Q: A leucine on one strand of the target offers a binder both a greasy side chain and a backbone to pair with. The target is an endonuclease/exonuclease/phosphatase family protein from Planctomycetota, and the starting design is a 64-residue minibinder.

Target: MKEQQATNCFILLGDFNMNPYDRGMNLAAGLNAMMTRACASAGVRRHLDRDYDFYYNPMWSLFGDNTDGPAGTVYDVSNQGPYGWSMYDQVLINHSLVNRFRDVKILTQAGVNSLMDAKGRPDKRNASDHFPILVTMCEKDDE

Starting binder: MSERIRFVAVGSDDDDEPVLVEIRTPSGIPVILQVSESTAERVLARIRRLAEALGIPFEVVRRR

Predicted structure:
């Protein structure tokens, strides 16, 4: 879809095949996604005579093993990319919607079915090689 | 009190050109999914199954 920049009041969700720290996610000409609400709430930054909307990327708070849950959404020890956990599945929240954001989780079960293998990694054999993410928003701005 | 709206997504290991798919929401918040062109049908079906398991509405509104 060719982007029309009349209004960017949306969230972007899915597999970005990049980590939150990768340049394609956080450069102005990339997705301009920031790890804090405060930074994203600045709205827009100008770069090379163009304006770029900030997005809030809450996945940073879930990355790594110093919090409960999996350290990322995909685990890969091949020689073709980052070793171990990566956070390729992400949500980016346009600055205009940041106040409606409530939560994001990496899911390790769907209903009663586990999505994990015995080592706590995505169960490629019986589920998916990525963990899904669940995003919660408010219908209206918080007051 | 504002109602809470939930969305779910899962990816796949693919290198194809990304495509953007709009998801209808009860709130009117535009949700755009980024999926790989070559696996889009399979990935969307997987997301639909996850949404059903979690009791989350899921309806694709395709835009170009």
């Amino acid at each position: 879809m060719k982007e029309q920049q009349a209004t960017n009041c949306f969230i972007l969700l899915g597999d970005f095949n990049m980590n939150p720290y990768d340049r394609g996610m956080n450069l102005a000409a990339g997705l301009n996604a920031m790890m804090t609400r405060a930074c994203a709430s600045a709205g827009v930054r100008r770069h090379l005579d163009r304006d770029y909307d900030f997005y809030y990327n809450p996945m940073w708070s879930l990355f790594g093993d110093n919090t409960d849950g999996p350290a990322g959404t995909v685990y890969d020890v091949s020689n073709q990319g980052p070793y171990g956990w990566s956070m390729y599945d992400q949500v980016l929240i346009n600055h205009s919607l940041v106040n409606r954001f409530r939560d994001v989780k990496i899911l390790t079960q769907a209903g009663v079915n586990s999505l994990m293998d015995a080592k706590g990694r995505p169960d490629k054999r019986n589920a998916s090689d990525h963990f899904p993410i669940l995003v919660t928003m408010c219908e209206k701005d918080d007051e | 009190m504002s109602e809470r709206i939930r969305f779910v997504a899962v990816g796949s290991d693919d290198d194809d050109e990304p495509v953007l798919v709009e998801i209808r929401t009860p709130s009117g918040i535009p949700v755009i999914l980024q999926v790989s062109e070559s696996t889009a049908e399979r990935v969307l079906a997987r997301i639909r199954r996850l949404a059903e398991a979690l009791g989350i509405p899921f309806e694709v509104v395709r835009r170009r």

How do they meet?

A: That leucine is target L13. The binder's third strand pairs with target I11 and L13, while its first strand and the following loop run along target I133 to E139. Every structure and effect described here is predicted, with no binding measurements behind it.

Q: The starting design is the running best for now. In its third strand, L33 rests against target L13. What does L33→T do?

A: The calculation strongly disfavors it and finds no reliable pose. Threonine suits strands, but it is shorter and more polar, so it probably covers target L13 poorly.

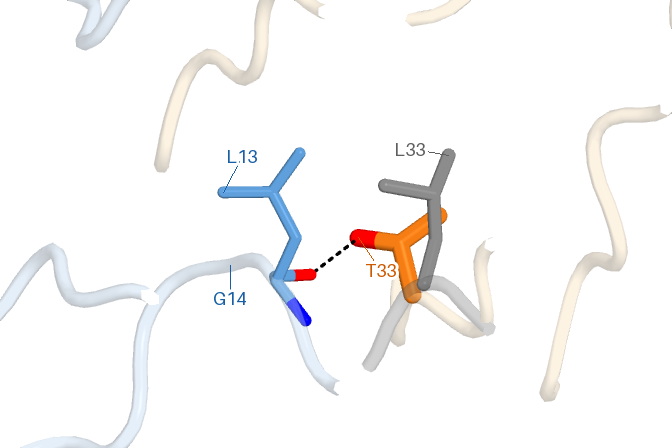
L33→T beside target L13 and G14, with the old side chain gray, the new one orange and target residues blue. These views use one predicted model apiece and draw its polar contacts as dashes; only those that persist from model to model count as bonds in the text.

Q: R46, in the binder's helix, leans on target S128. What about R46→A?

A: This variant is strongly disfavored, and its placement becomes uncertain. Alanine presumably cannot span the gap from the helix to that target loop.

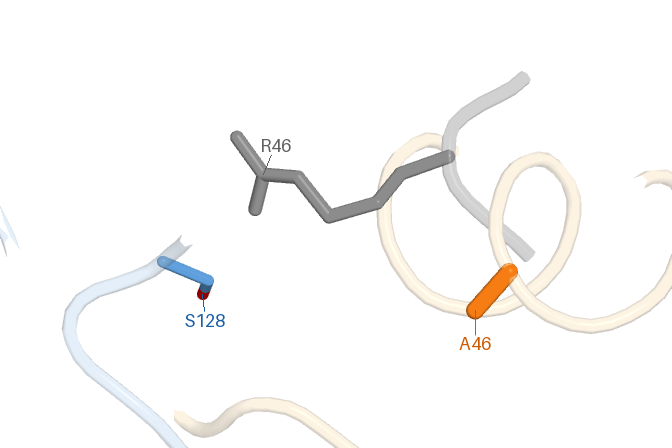
An overlay of R46→A near target S128.

Q: Binder P26 sits in a loop, with no lasting target contact. How does P26→L fare?

A: It is heavily disfavored, leaving no dependable pose. Contacts do not explain this, though proline's rigid ring may shape the loop leading into the third strand.

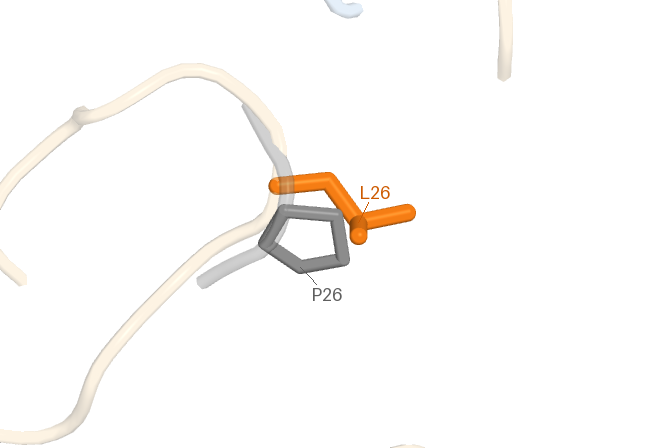
P26→L, with no target residue close enough to draw.

Q: Q34, in the binder's third strand, pairs its backbone with target L13 and touches target F16. And Q34→L?

A: The calculation favors it, making it the running best. L34 keeps both contacts and adds target L12, while binder S27 leaves target E139. A nonpolar side chain likely suits this leucine and phenylalanine patch better than an amide does.

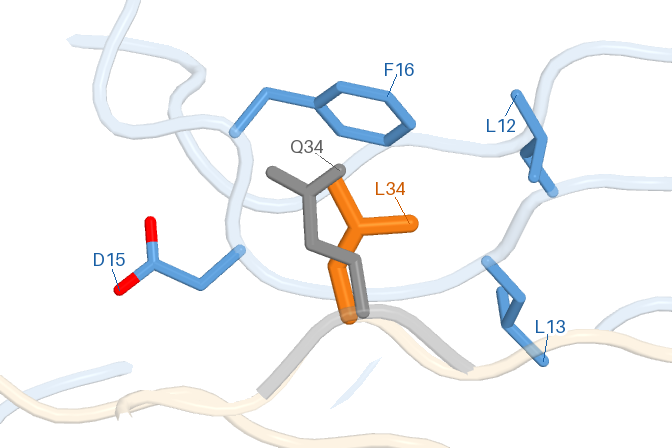
Q34→L among target L12, L13, D15 and F16.

Q: Binder loop residue D14 only grazes target N17. What comes of D14→E?

A: It is favored and joins L34 in the running best. E14 has no persistent target contact, but the backbone of binder S12 gains a hydrogen bond to target H130, and binder S27 returns to target E139. The benefit may be indirect, through the loop's shape.

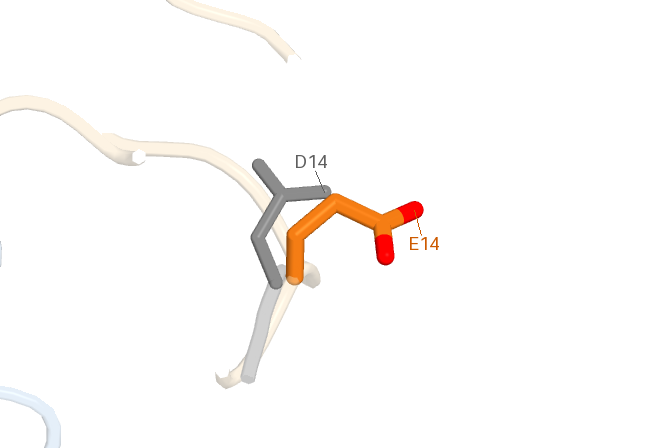
D14→E, with no target residue within drawing range.

Q: In the binder's first strand, S2 touches target C138 and K140 and hydrogen-bonds to the backbone of target E139. What happens with S2→I?

A: It is disfavored by a wide margin. I2 touches target T136 instead, binder R4 leaves target R102, and binder F7 leaves target I11. Losing the hydroxyl may unfasten this end of the strand.

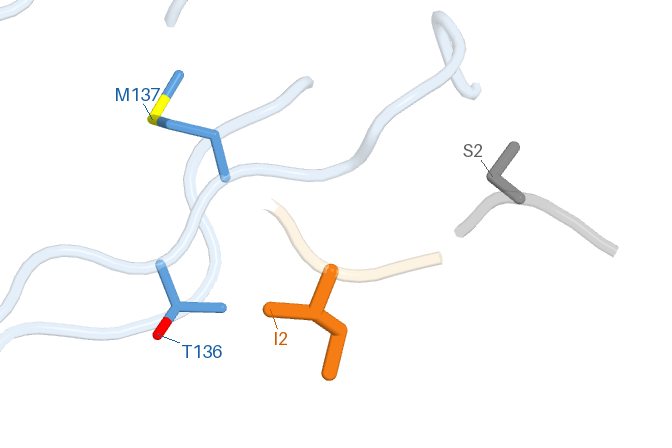
An overlay of S2→I with target T136 and M137.

Q: L20, in the binder's second strand, has no regular contact with the target. How about L20→E?

A: The calculation strongly disfavors it. E20 finds no steady partner either, while binder I29 loses target I11 and binder L34 loses target L12. Leucine may brace the sheet that presents those residues.

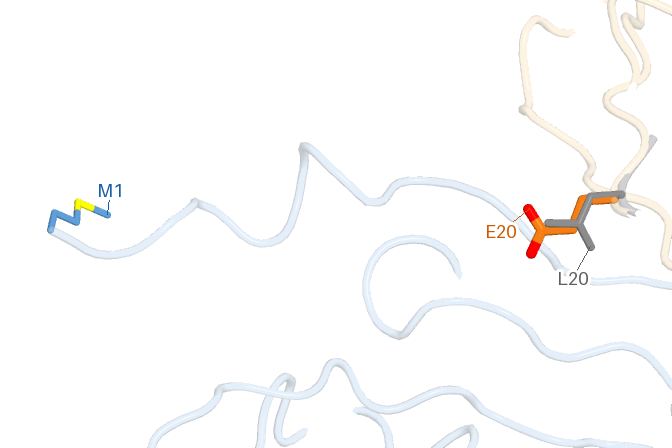
L20→E near target M1.

Q: Binder L34 lies against target L12 and F16 and pairs with target L13. What does L34→W give?

A: A strongly disfavored variant, with no trustworthy pose. Since leucine beats both glutamine and tryptophan, the patch seems to suit a nonpolar group of moderate size.

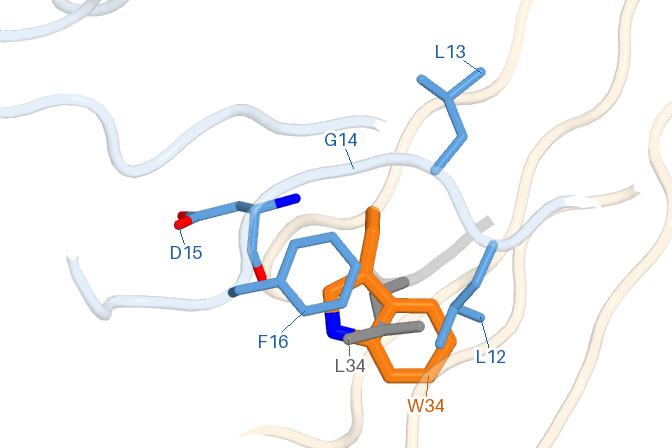
An overlay of L34→W along target L12 to F16.

Q: Binder loop residue I29 contacts target I11 and R100. And I29→D?

A: That swap is heavily disfavored, and the binder cannot be placed with confidence. Despite the arginine nearby, aspartate probably sacrifices nonpolar packing and is costly to bury beside target I11.

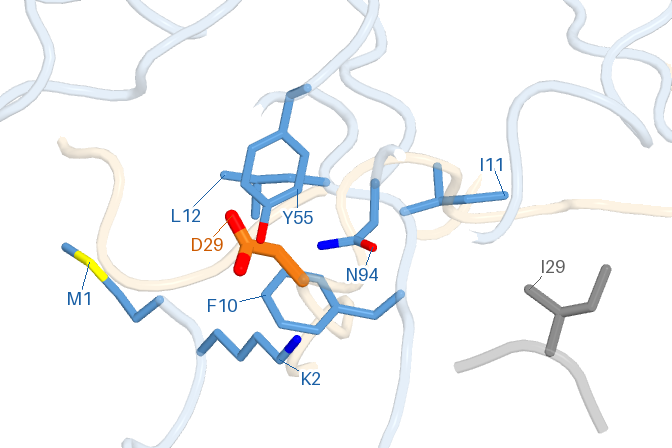
An overlay of I29→D with target residues including F10, I11 and L12.

Q: Back at binder L20, which lacks a steady target partner, what about L20→N?

A: The calculation disfavors it sharply. N20 makes no lasting target contact, binder S12 loses its bond to target H130, and binder L34 loses target L12. Neutral and charged replacements both suffer, suggesting that leucine's nonpolar bulk is what matters.

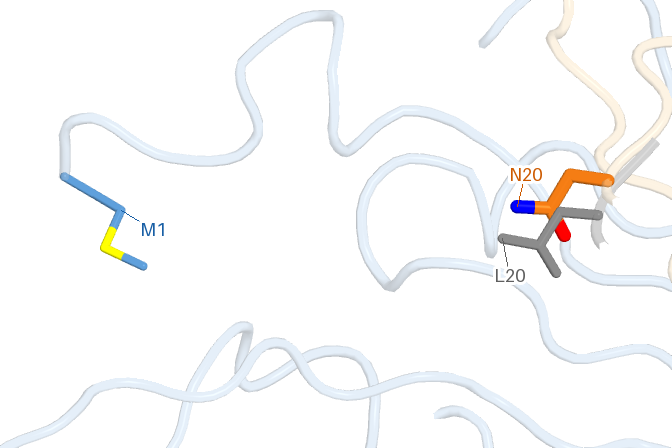
L20→N near target M1.

Q: R4, in the binder's first strand, touches target T136 and the similarly charged target R102. How does R4→Y do?

A: It comes out about level, so R4 stays. Y4 hydrogen-bonds to target R102 and lies against R102, T136 and C138, and binder E3 no longer crowds the charge of target E139. The contacts do not explain why no gain follows.

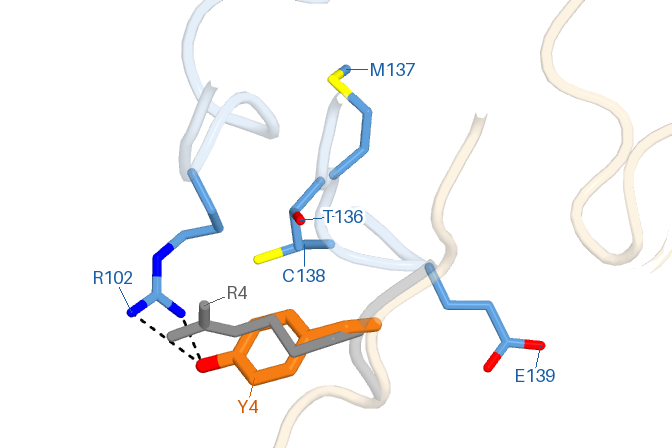
R4→Y with target R102 and T136 to E139.

Q: Binder loop residue S12 bonds through its backbone to target D15 and H130. What of S12→T?

A: The calculation has no real preference, and serine remains. T12 keeps both bonds, plausibly because an added methyl leaves the backbone free to make them.

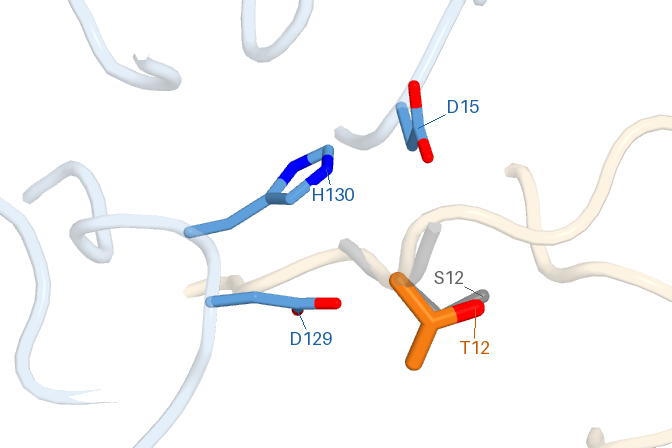
S12→T beside target D15, D129 and H130.

Q: At the binder's tip, M1 touches target D142. What does M1→N change?

A: It is neither favored nor disfavored, and is not kept. N1 touches target K140 instead, while binder F7 and V31 lose target I11. The terminal side chain seems to matter little.

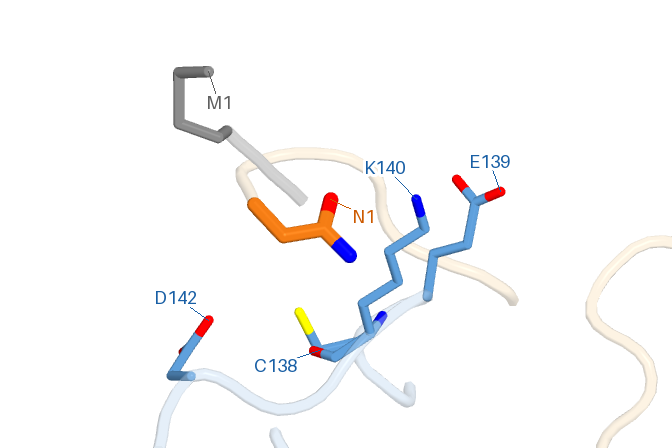
Binder M1→N with target C138, E139, K140 and D142.

Q: Returning to binder S12 and its backbone bonds to target D15 and H130, what about S12→P?

A: It is strongly disfavored. P12 merely brushes target D15, D129 and H130, binder D13 stops packing against target D129, and binder R4 leaves target R102. Unlike serine and threonine, proline lacks a backbone NH and restricts the loop, which likely costs those bonds.

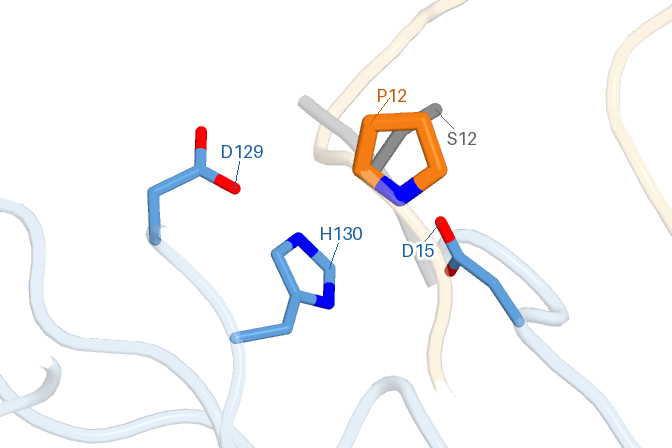
S12→P beside target D15, D129 and H130.

Q: F7, in the binder's first strand, nestles against target I11, V135 and M137, pairing its backbone with V135. And F7→H?

A: The calculation heavily disfavors it, and no convincing pose emerges. Histidine is aromatic but probably too polar for this greasy surface.

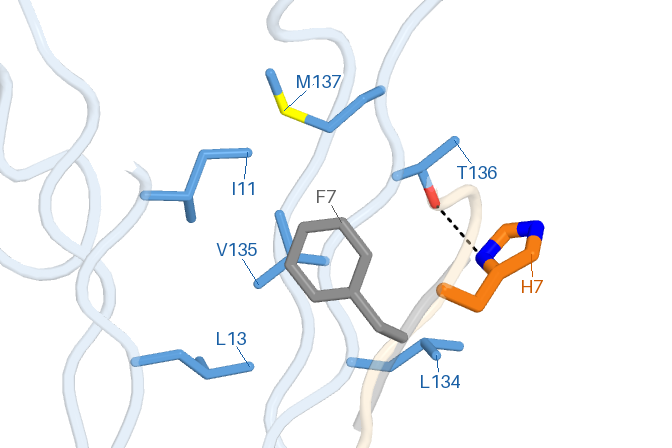
F7→H among target I11, L13 and L134 to M137.

Q: Just past that strand, binder A9 touches target L13 and pairs with target I133. How does A9→L fare?

A: It is disfavored by a large margin, with no reliable placement. Leucine may simply overfill a space that accommodates a methyl group.

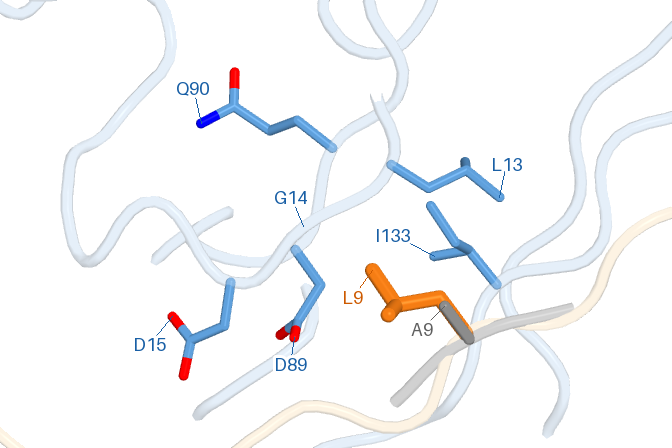
A9→L with target residues including L13, D89 and I133.

Q: E3, in the binder's first strand, pairs its backbone with target E139, bringing their negative charges close. What does E3→D do?

A: The result is essentially unchanged, so E3 stays. D3 keeps the backbone bond and avoids the close charge, but binder S2 loses target C138 and binder F7 loses target I11. These effects may cancel.

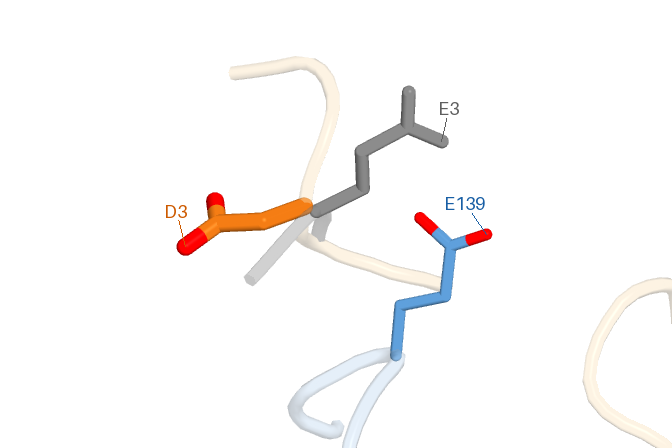
E3→D beside target E139.

Q: In the same binder strand, R6 lies across target L134 and T136. What happens with R6→P?

A: It is favored by the calculation and enters the running best. P6 only skims target L13, I133 and L134, and the pose shifts. Binder M1 now pairs with target E139, and binder E3 with target M137. Binder R4 moves from target R102 to L134, and binder S2 leaves target C138. The strand has slid by two residues. Proline may encourage this new register, and separating the arginines may help.

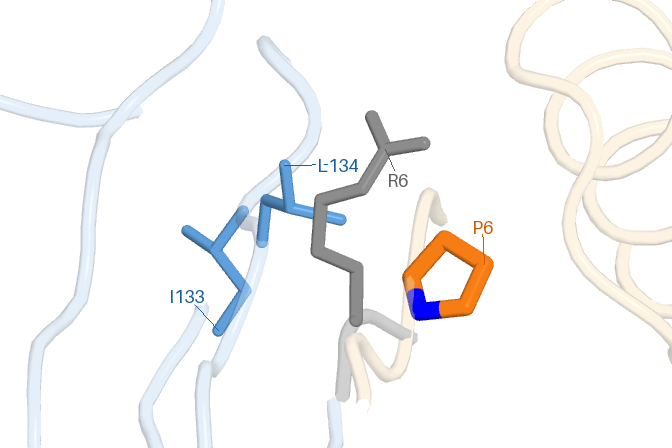
An overlay of R6→P with target I133 and L134.

Q: Binder E3 now pairs with target M137, yet sits against the negative target E139. What about E3→K?

A: The calculation strongly disfavors it. The strand slips back: K3 pairs with and touches target E139, displacing binder M1, while binder I5 trades target V135 for M137 and binder R4 returns to target R102. Attraction between the opposite charges may pull the strand into a register that suits P6 poorly.

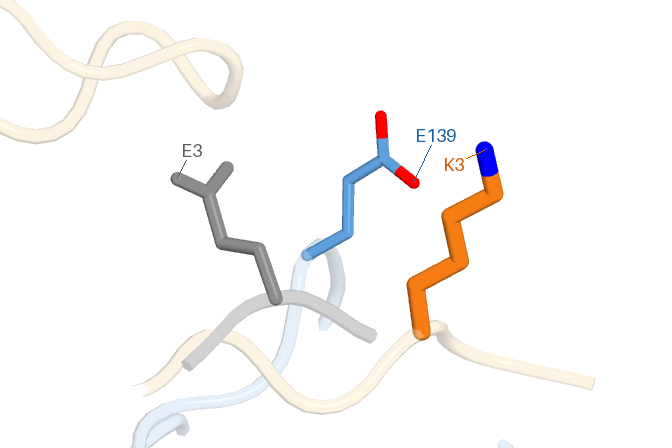
An overlay of E3→K with target E139.

Q: Which design is best overall?

A: The one carrying Q34→L, D14→E and R6→P. It is strongly favored over the start, and its interface is predicted with confidence.

Final binder: MSERIPFVAVGSDEDDEPVLVEIRTPSGIPVILLVSESTAERVLARIRRLAEALGIPFEVVRRR

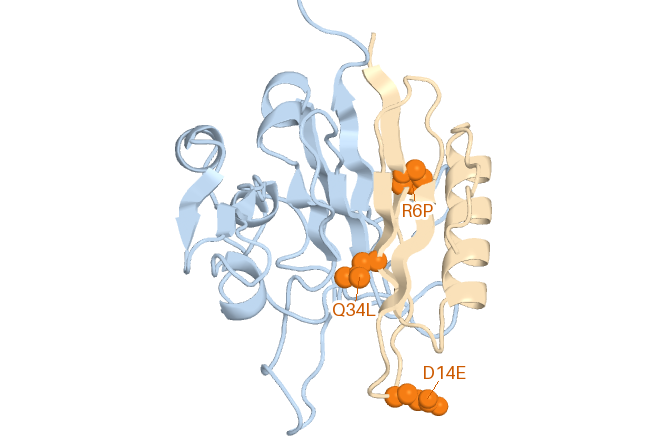
The final complex, with the target pale blue, the binder pale orange and the side chains changed from the start as orange spheres.

Q: What does this target want from a binder?

A: The predictions favor backbone pairing along two target stretches, backed by nonpolar side chains. Binder M1, E3, I5 and F7 pair with target E139, M137, V135 and I133, respectively, in the register seen with proline at 6 and glutamate at 3. Binder P30, I32 and L34 pair along target I11 to D15.

On the binder, they favor isoleucine at 29 and medium-sized, greasy leucines at 33 and 34, which cover target L13 and F16. They also prefer a long arginine at 46, reaching the target loop around A127. Binder E14, L20 and P26 seem to help indirectly. Before the strand slides, they prefer phenylalanine at 7, a small residue at 9 and serine or threonine at 12, though no variant retests these afterward.

The swaps to avoid, by these predictions, put polar residues at binder 7, 20, 29 or 33, extra bulk at 2 or 9, tryptophan at 34, proline at 12 or lysine at 3. Relieving a like-charge pair does not by itself assure better predicted binding, and the whole strand's register needs checking after such a swap.